# Editing a minibinder against a Streptomyces protein

The target is a dATP/dGTP diphosphohydrolase N-terminal domain-containing protein from Streptomyces, possibly just one domain of it. Its site is mostly helical, with aromatic side chains set among charged ones, many acidic.

Target sequence: MTEAKTTKRPARKAAPVTTILTNVKSTHRTVADKQMPIGGGLNPVKAQRYFAEEADRWAFIKVSRDKAGMPGWDAELLEQLYYALASTDDPETAKFHLENVAAYAVAAIEQLDREAR

Starting 90-residue binder: SVRERFRRWYRRNRPRIRRAVDRAIREGDTRFAELFLYHVERLANIPGGRFPAAARHVRKRLRHLLEKYPDGDPELRELAAEVVEILADA

Folding the sequences together gives this model.
Amino acid sequence: MTEAKTTKRPARKAAPVTTILTNVKSTHRTVADKQMPIGGGLNPVKAQRYFAEEADRWAFIKVSRDKAGMPGWDAELLEQLYYALASTDDPETAKFHLENVAAYAVAAIEQLDREAR
Amino acid sequence: SVRERFRRWYRRNRPRIRRAVDRAIREGDTRFAELFLYHVERLANIPGGRFPAAARHVRKRLRHLLEKYPDGDPELRELAAEVVEILADA
Repeated sequence: MTEAKTTKRPARKAAPVTTILTNVKSTHRTVADKQMPIGGGLNPVKAQRYFAEEADRWAFIKVSRDKAGMPGWDAELLEQLYYALASTDDPETAKFHLENVAAYAVAAIEQLDREAR
Repeated sequence: SVRERFRRWYRRNRPRIRRAVDRAIREGDTRFAELFLYHVERLANIPGGRFPAAARHVRKRLRHLLEKYPDGDPELRELAAEVVEILADA
């Protein structure tokens, strides 16, 4: 005799992305009045080369992990963050990479939420 | 548009890209080949509104790869140079 007692599917909650973005928005409010450049410190333009090389390293790590079937959000996030920091003299490129960082962070939080269930 | 020219170039050259990447990996140019392929494939799939910034990024990375690997696989270098030229107006 099968014991397949089908539990009723729970009512749909707000999409996980919506909840995550609400929390992100709350956090953004705590810093929204601050104005600072993307690159801090004494010589942010000189640091761009170091960030670009670090980003290239993480891009290669990401590609290698993907081929080995061992992807992770860490390489995805680090690559994009370092490319953003390497692009402080090119606002459109920096923005492009920061948008990727934000999107990837949301996806990583969704993954953490799935794993906690 | 630059995007249409690049995507047409990519579709036309997929066999060349695969052969050059595979040969370069066999010959020990793995980092050059895999980063080239990664950047080109990613750009080919980028949403249209994001293409201008992504294209400027990829052009910079491919120029860097050409400088870093002056003795790299000749066809891979030729393909990278072709992309740099196409993206020059991005």

All structures and binding outcomes here are computed predictions, with no measurements behind them. Each variant edits the parent sequence, meaning the best binder so far, and only improvements are carried forward.

## P52R

Problem: P52, in binder helix 3, has no lasting target contact. Is P52R predicted to bind more strongly or more weakly than the parent sequence?

Solution: More strongly, and the edit is kept. Arginine forms a salt bridge with target E92, which probably explains the gain.

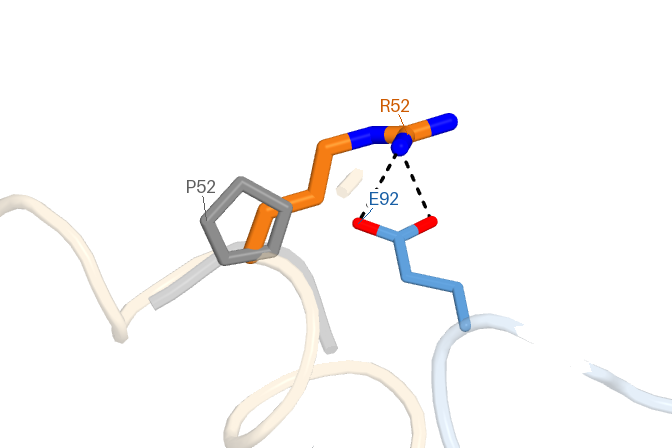
P52R beside target E92, with the old side chain gray, the new one orange and target residues blue. Only one of the repeated predictions is pictured each time, with dashes for its possible hydrogen bonds; only those that persist from model to model count as bonds in the text.

## Y38W

Problem: Y38, in binder helix 2, rests against target A59, K62 and V63 and hydrogen-bonds to E79. Is Y38W expected to at least match the parent sequence?

Solution: No, it falls far short. Tryptophan keeps most contacts but loses A59, while binder H39 and R42 shift their contacts. The larger ring may fit poorly.

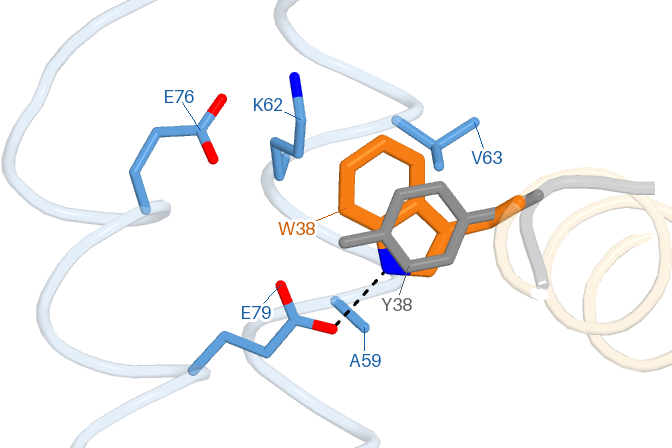
Y38W among target A59, K62, V63 and E79.

## R31W

Problem: Binder R31, in helix 2, lies against target F60. Would R31W strengthen the modelled grip?

Solution: No, it stays roughly where it was. Tryptophan adds target R57 and binder T30 settles against F60, without evident benefit.

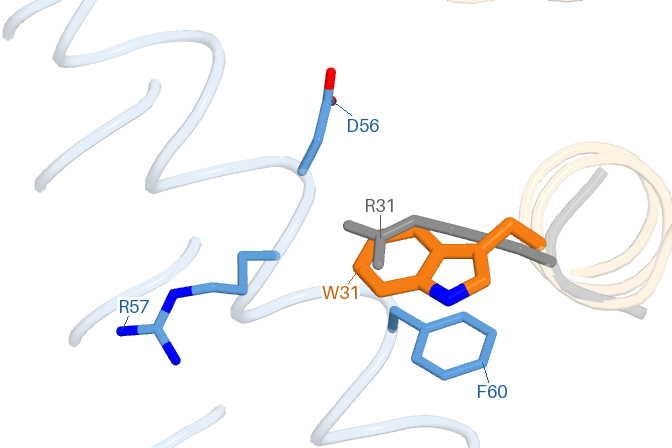
R31W near target D56, R57 and F60.

## R56Y and K60N

Problem: In binder helix 3, R56 forms salt bridges with target D90 and E92, and K60 with D90. Do R56Y and K60N leave predicted binding unchanged?

Solution: No, it drops sharply. Tyrosine only grazes target D90 and T93, and asparagine finds no stable partner. Losing the charge pairs is the likely cause, though neither edit can be singled out.

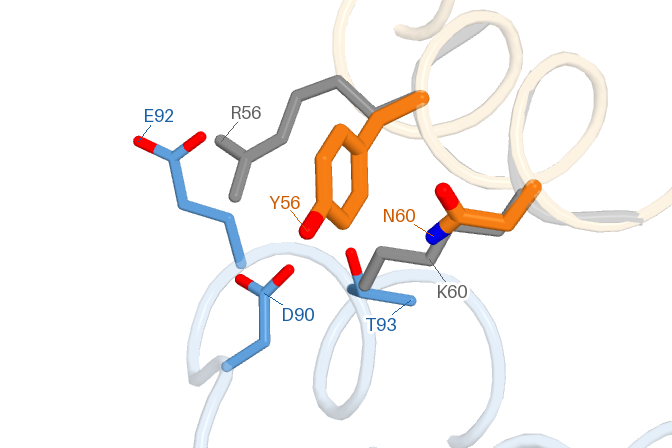
R56Y and K60N near target D90, E92 and T93.

## T30S

Problem: Binder T30, in helix 2, brushes target F60. Is T30S a stronger or weaker binder in the prediction?

Solution: Neither, it is about on par. Serine brushes F60 too, suggesting that threonine's methyl group matters little.

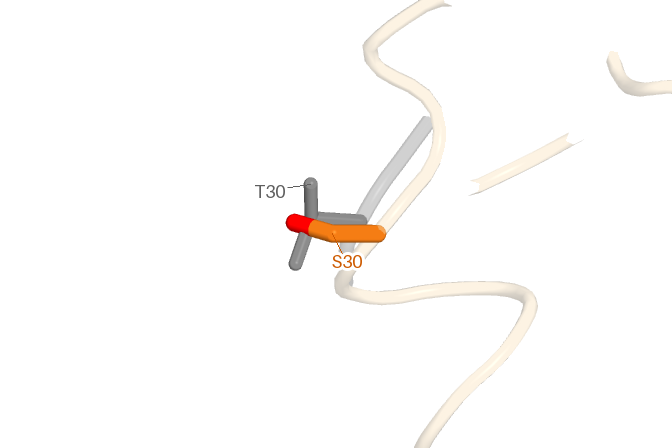
T30S, with no target residue close enough to draw.

## Y38K

Problem: Binder Y38 contacts target A59, K62, V63 and E79. Is Y38K predicted to bind at least as well as the parent sequence?

Solution: No, it misses by a wide margin, despite a salt bridge to E79 and new contacts elsewhere. Losing the ring probably hurts, and the positive charge near target K62 may add to the cost.

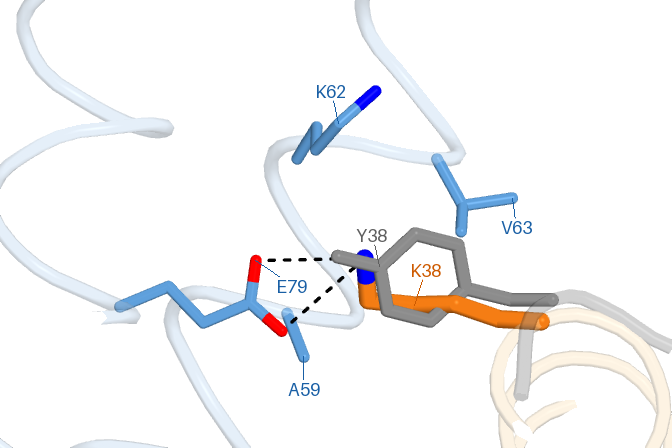
Y38K among target A59, K62, V63 and E79.

## A54E

Problem: Binder A54, in helix 3, sits against target F96. Would A54E tighten predicted binding?

Solution: No, it weakens it. Glutamate still meets F96, but a carboxylate is presumably costly to shield from water beside a nonpolar ring.

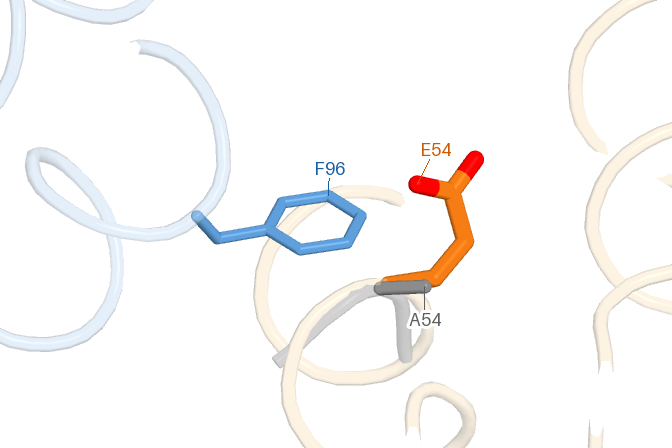
A54E beside target F96.

## K60R

Problem: Binder K60 pairs with D90 in a target loop. Does K60R leave computed binding unchanged?

Solution: Yes, essentially. Arginine pairs with target D89 instead, apparently an even trade.

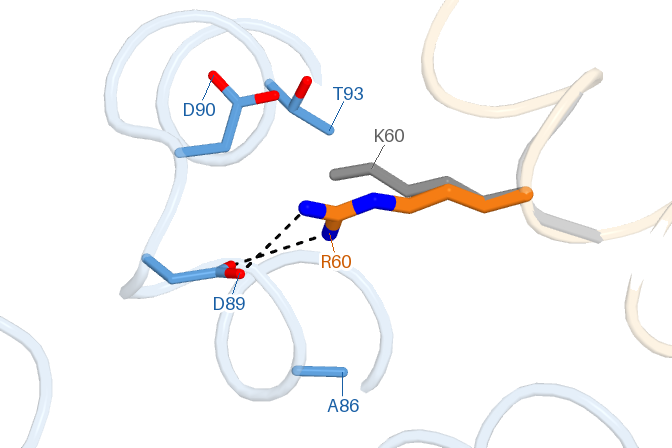
K60R near target A86, D89, D90 and T93.

## A53L

Problem: Binder A53, in helix 3, touches target E92 and F96. Is A53L expected to be stronger or weaker?

Solution: Neither, it is about level. Leucine touches the same residues, so the extra bulk seems tolerated but unproductive.

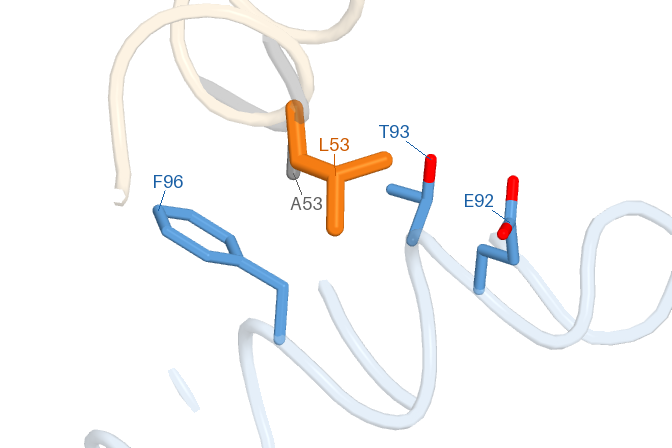
A53L near target E92, T93 and F96.

## E34D and K60R

Problem: Binder E34, in helix 2, lies against target F60 and V63 and pairs with K67, while binder K60 pairs with target D90. Do E34D and K60R together at least equal the parent sequence's predicted binding?

Solution: Yes, they surpass it, and both are kept. Aspartate preserves glutamate's contacts, R60 bridges target D89 and D90, and binder R42 pairs with target E79. Since K60R alone is neutral, the shorter acid probably contributes, by itself or through the combination.

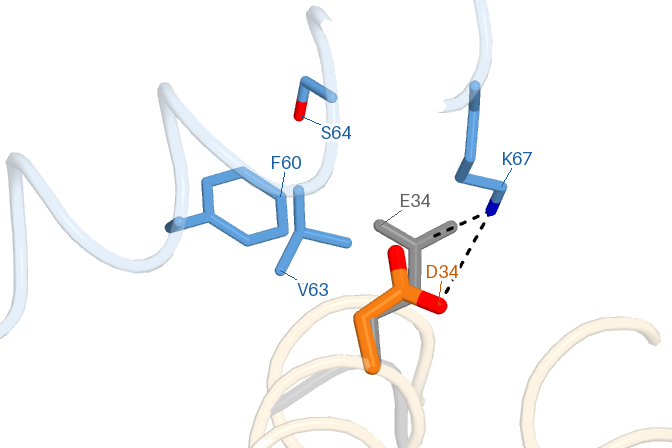
E34D near target F60, V63 and K67.

## F51W

Problem: Binder F51, in helix 3, makes no persistent target contact. Would F51W strengthen the modelled grip?

Solution: No, it weakens it. Tryptophan has no regular target partner either, so the contacts do not explain the loss.

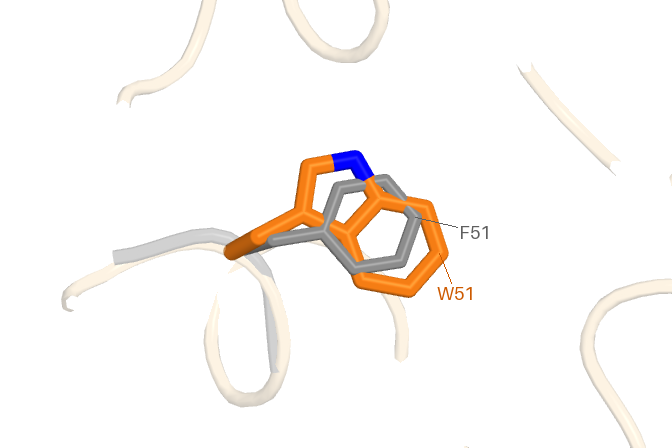
F51W, with no target residue close enough to draw.

## H39F and R63E

Problem: Binder H39, in helix 2, grazes target Y83, while binder R63, in helix 3, has no settled target contact. Do H39F and R63E leave predicted binding unchanged?

Solution: Yes, roughly. Phenylalanine meets Y83 more fully and E63 stays unengaged, while binder R42 and R60 lose their bridges to target E79 and D89, respectively. Gains and losses may cancel.

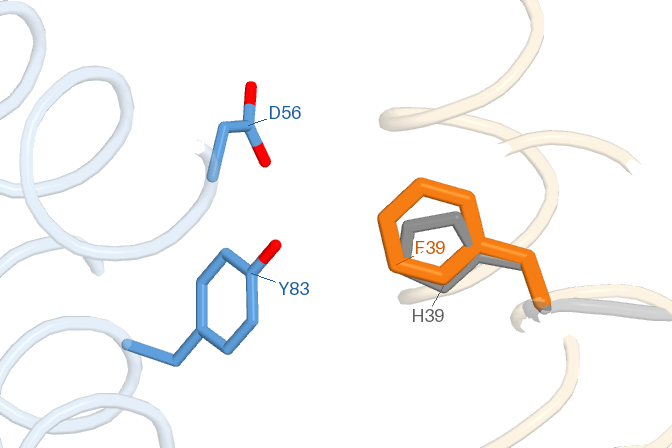
H39F near target D56 and Y83.

## R61I

Problem: Binder R61, in helix 3, pairs with target D56 and leans on Y83. Is R61I predicted to be stronger or weaker?

Solution: Much weaker. Isoleucine keeps Y83 but cannot form the salt bridge, probably the main loss. Binder D34 also loses touch with target F60.

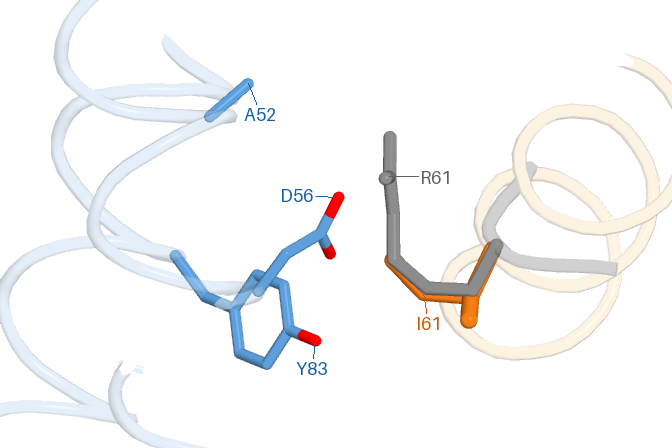
R61I near target A52, D56 and Y83.

## R31F

Problem: Binder R31 rests on target F60. Is R31F expected to do at least as well as the parent sequence?

Solution: Yes, it does better and is kept. Phenylalanine contacts target D56 and F60, while binder T30 gains contact with F60 and binder L35 with D56. A compact ring may help this stretch of helix sit snugly.

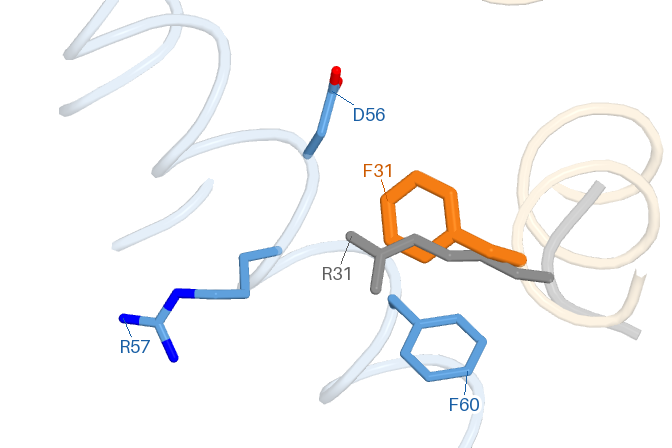
R31F near target D56, R57 and F60.

## R42E and R60K

Problem: Binder R42, in helix 2, skims target Q80, N100 and Y104, and binder R60 pairs with target D89. Would R42E with R60K strengthen the computed grip?

Solution: No, it weakens it greatly. Glutamate has no lasting contact, and lysine pairs with target D90. The acidic site may repel E42, but the two edits' effects are not separated.

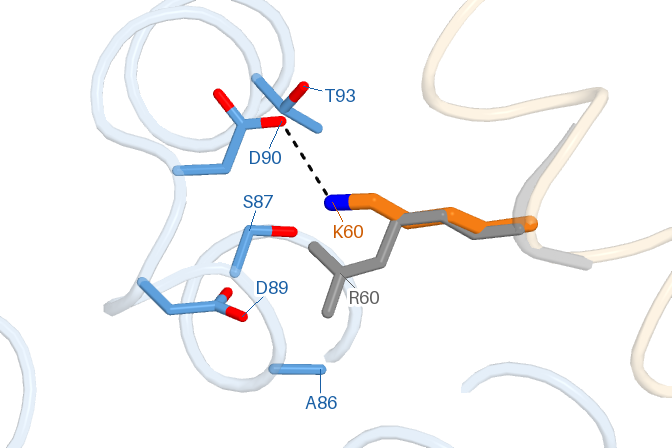
R60K near target D89, D90 and T93.

## D34M and L35H

Problem: In binder helix 2, D34 touches target F60 and V63 and pairs with K67. Its neighbor L35 covers target D56, A59 and F60. Do D34M and L35H leave predicted binding unchanged?

Solution: No, it falls steeply. Methionine keeps F60 and V63 but loses the salt bridge, and histidine loses A59 while hydrogen-bonding to the backbone of target D56. Either the lost charge or the lost nonpolar contact could be responsible.

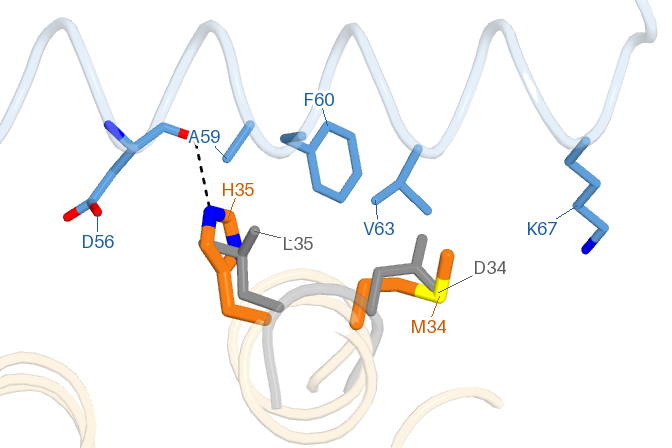
D34M and L35H near target D56, A59, F60, V63 and K67.

## Y38K in the updated parent sequence

Problem: Binder Y38 still contacts target A59, K62, V63 and E79. Is Y38K now predicted to be stronger or weaker?

Solution: Weaker. Lysine again pairs with E79, and binder R56 and R60 gain salt bridges, but binder H39 leaves target Y83. No close charge conflict with K62 appears this time, pointing to the missing ring as the shared cause.

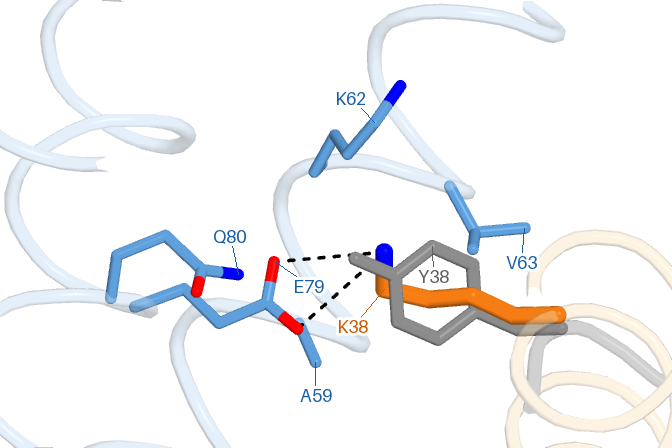
Y38K among target A59, K62, V63, E79 and Q80.

## F31W

Problem: Binder F31 lies against target D56 and F60. Does F31W at least match the parent sequence in modelled binding?

Solution: No, it falls short. Tryptophan adds target R57, but binder L35 loses target D56. The larger ring may undo phenylalanine's snug fit, consistent with its earlier tie with arginine.

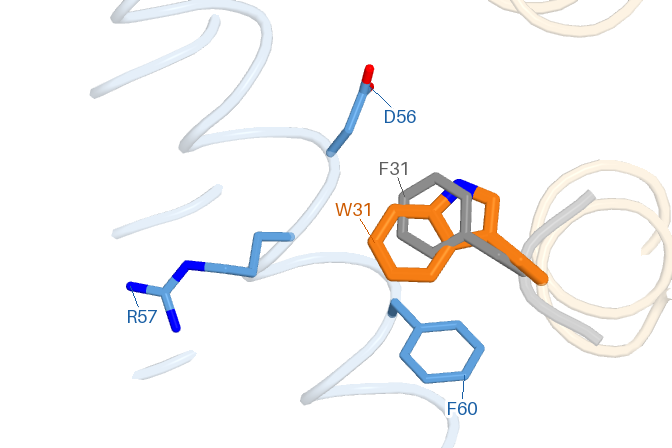
F31W near target D56, R57 and F60.

## What this target wants

The best design carries R31F, E34D, P52R and K60R. It is predicted to bind far better than the start, with a confidently modelled interface.

Final sequence: SVRERFRRWYRRNRPRIRRAVDRAIREGDTFFADLFLYHVERLANIPGGRFRAAARHVRRRLRHLLEKYPDGDPELRELAAEVVEILADA

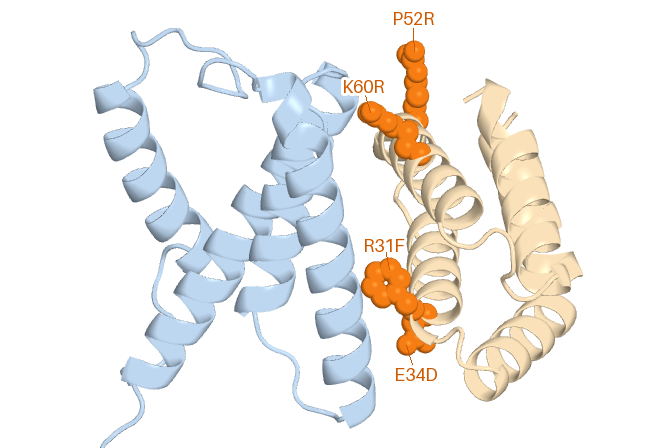
The final complex, with the target pale blue, the binder pale orange and the changed side chains as orange spheres.

On binder helix 2, the predictions favor phenylalanine at 31 against target F60, and tyrosine at 38 spanning target A59, V63 and E79. Paired edits also support aspartate at 34 facing target K67, leucine at 35 and arginine at 42.

On helix 3, they favor positive side chains opposite acids: binder R52, R56, R60 and R61 meet target E92, D90, D89 and D56, respectively. Binder I46, R50, A53 and A54 surround target F96, and binder H57 meets target Y83 and H97, though positions 46, 50 and 57 are untested.

The predictions argue against removing the salt bridges, placing an acid at binder position 54, swapping Y38 for lysine, or putting tryptophan at 31, 38 or 51.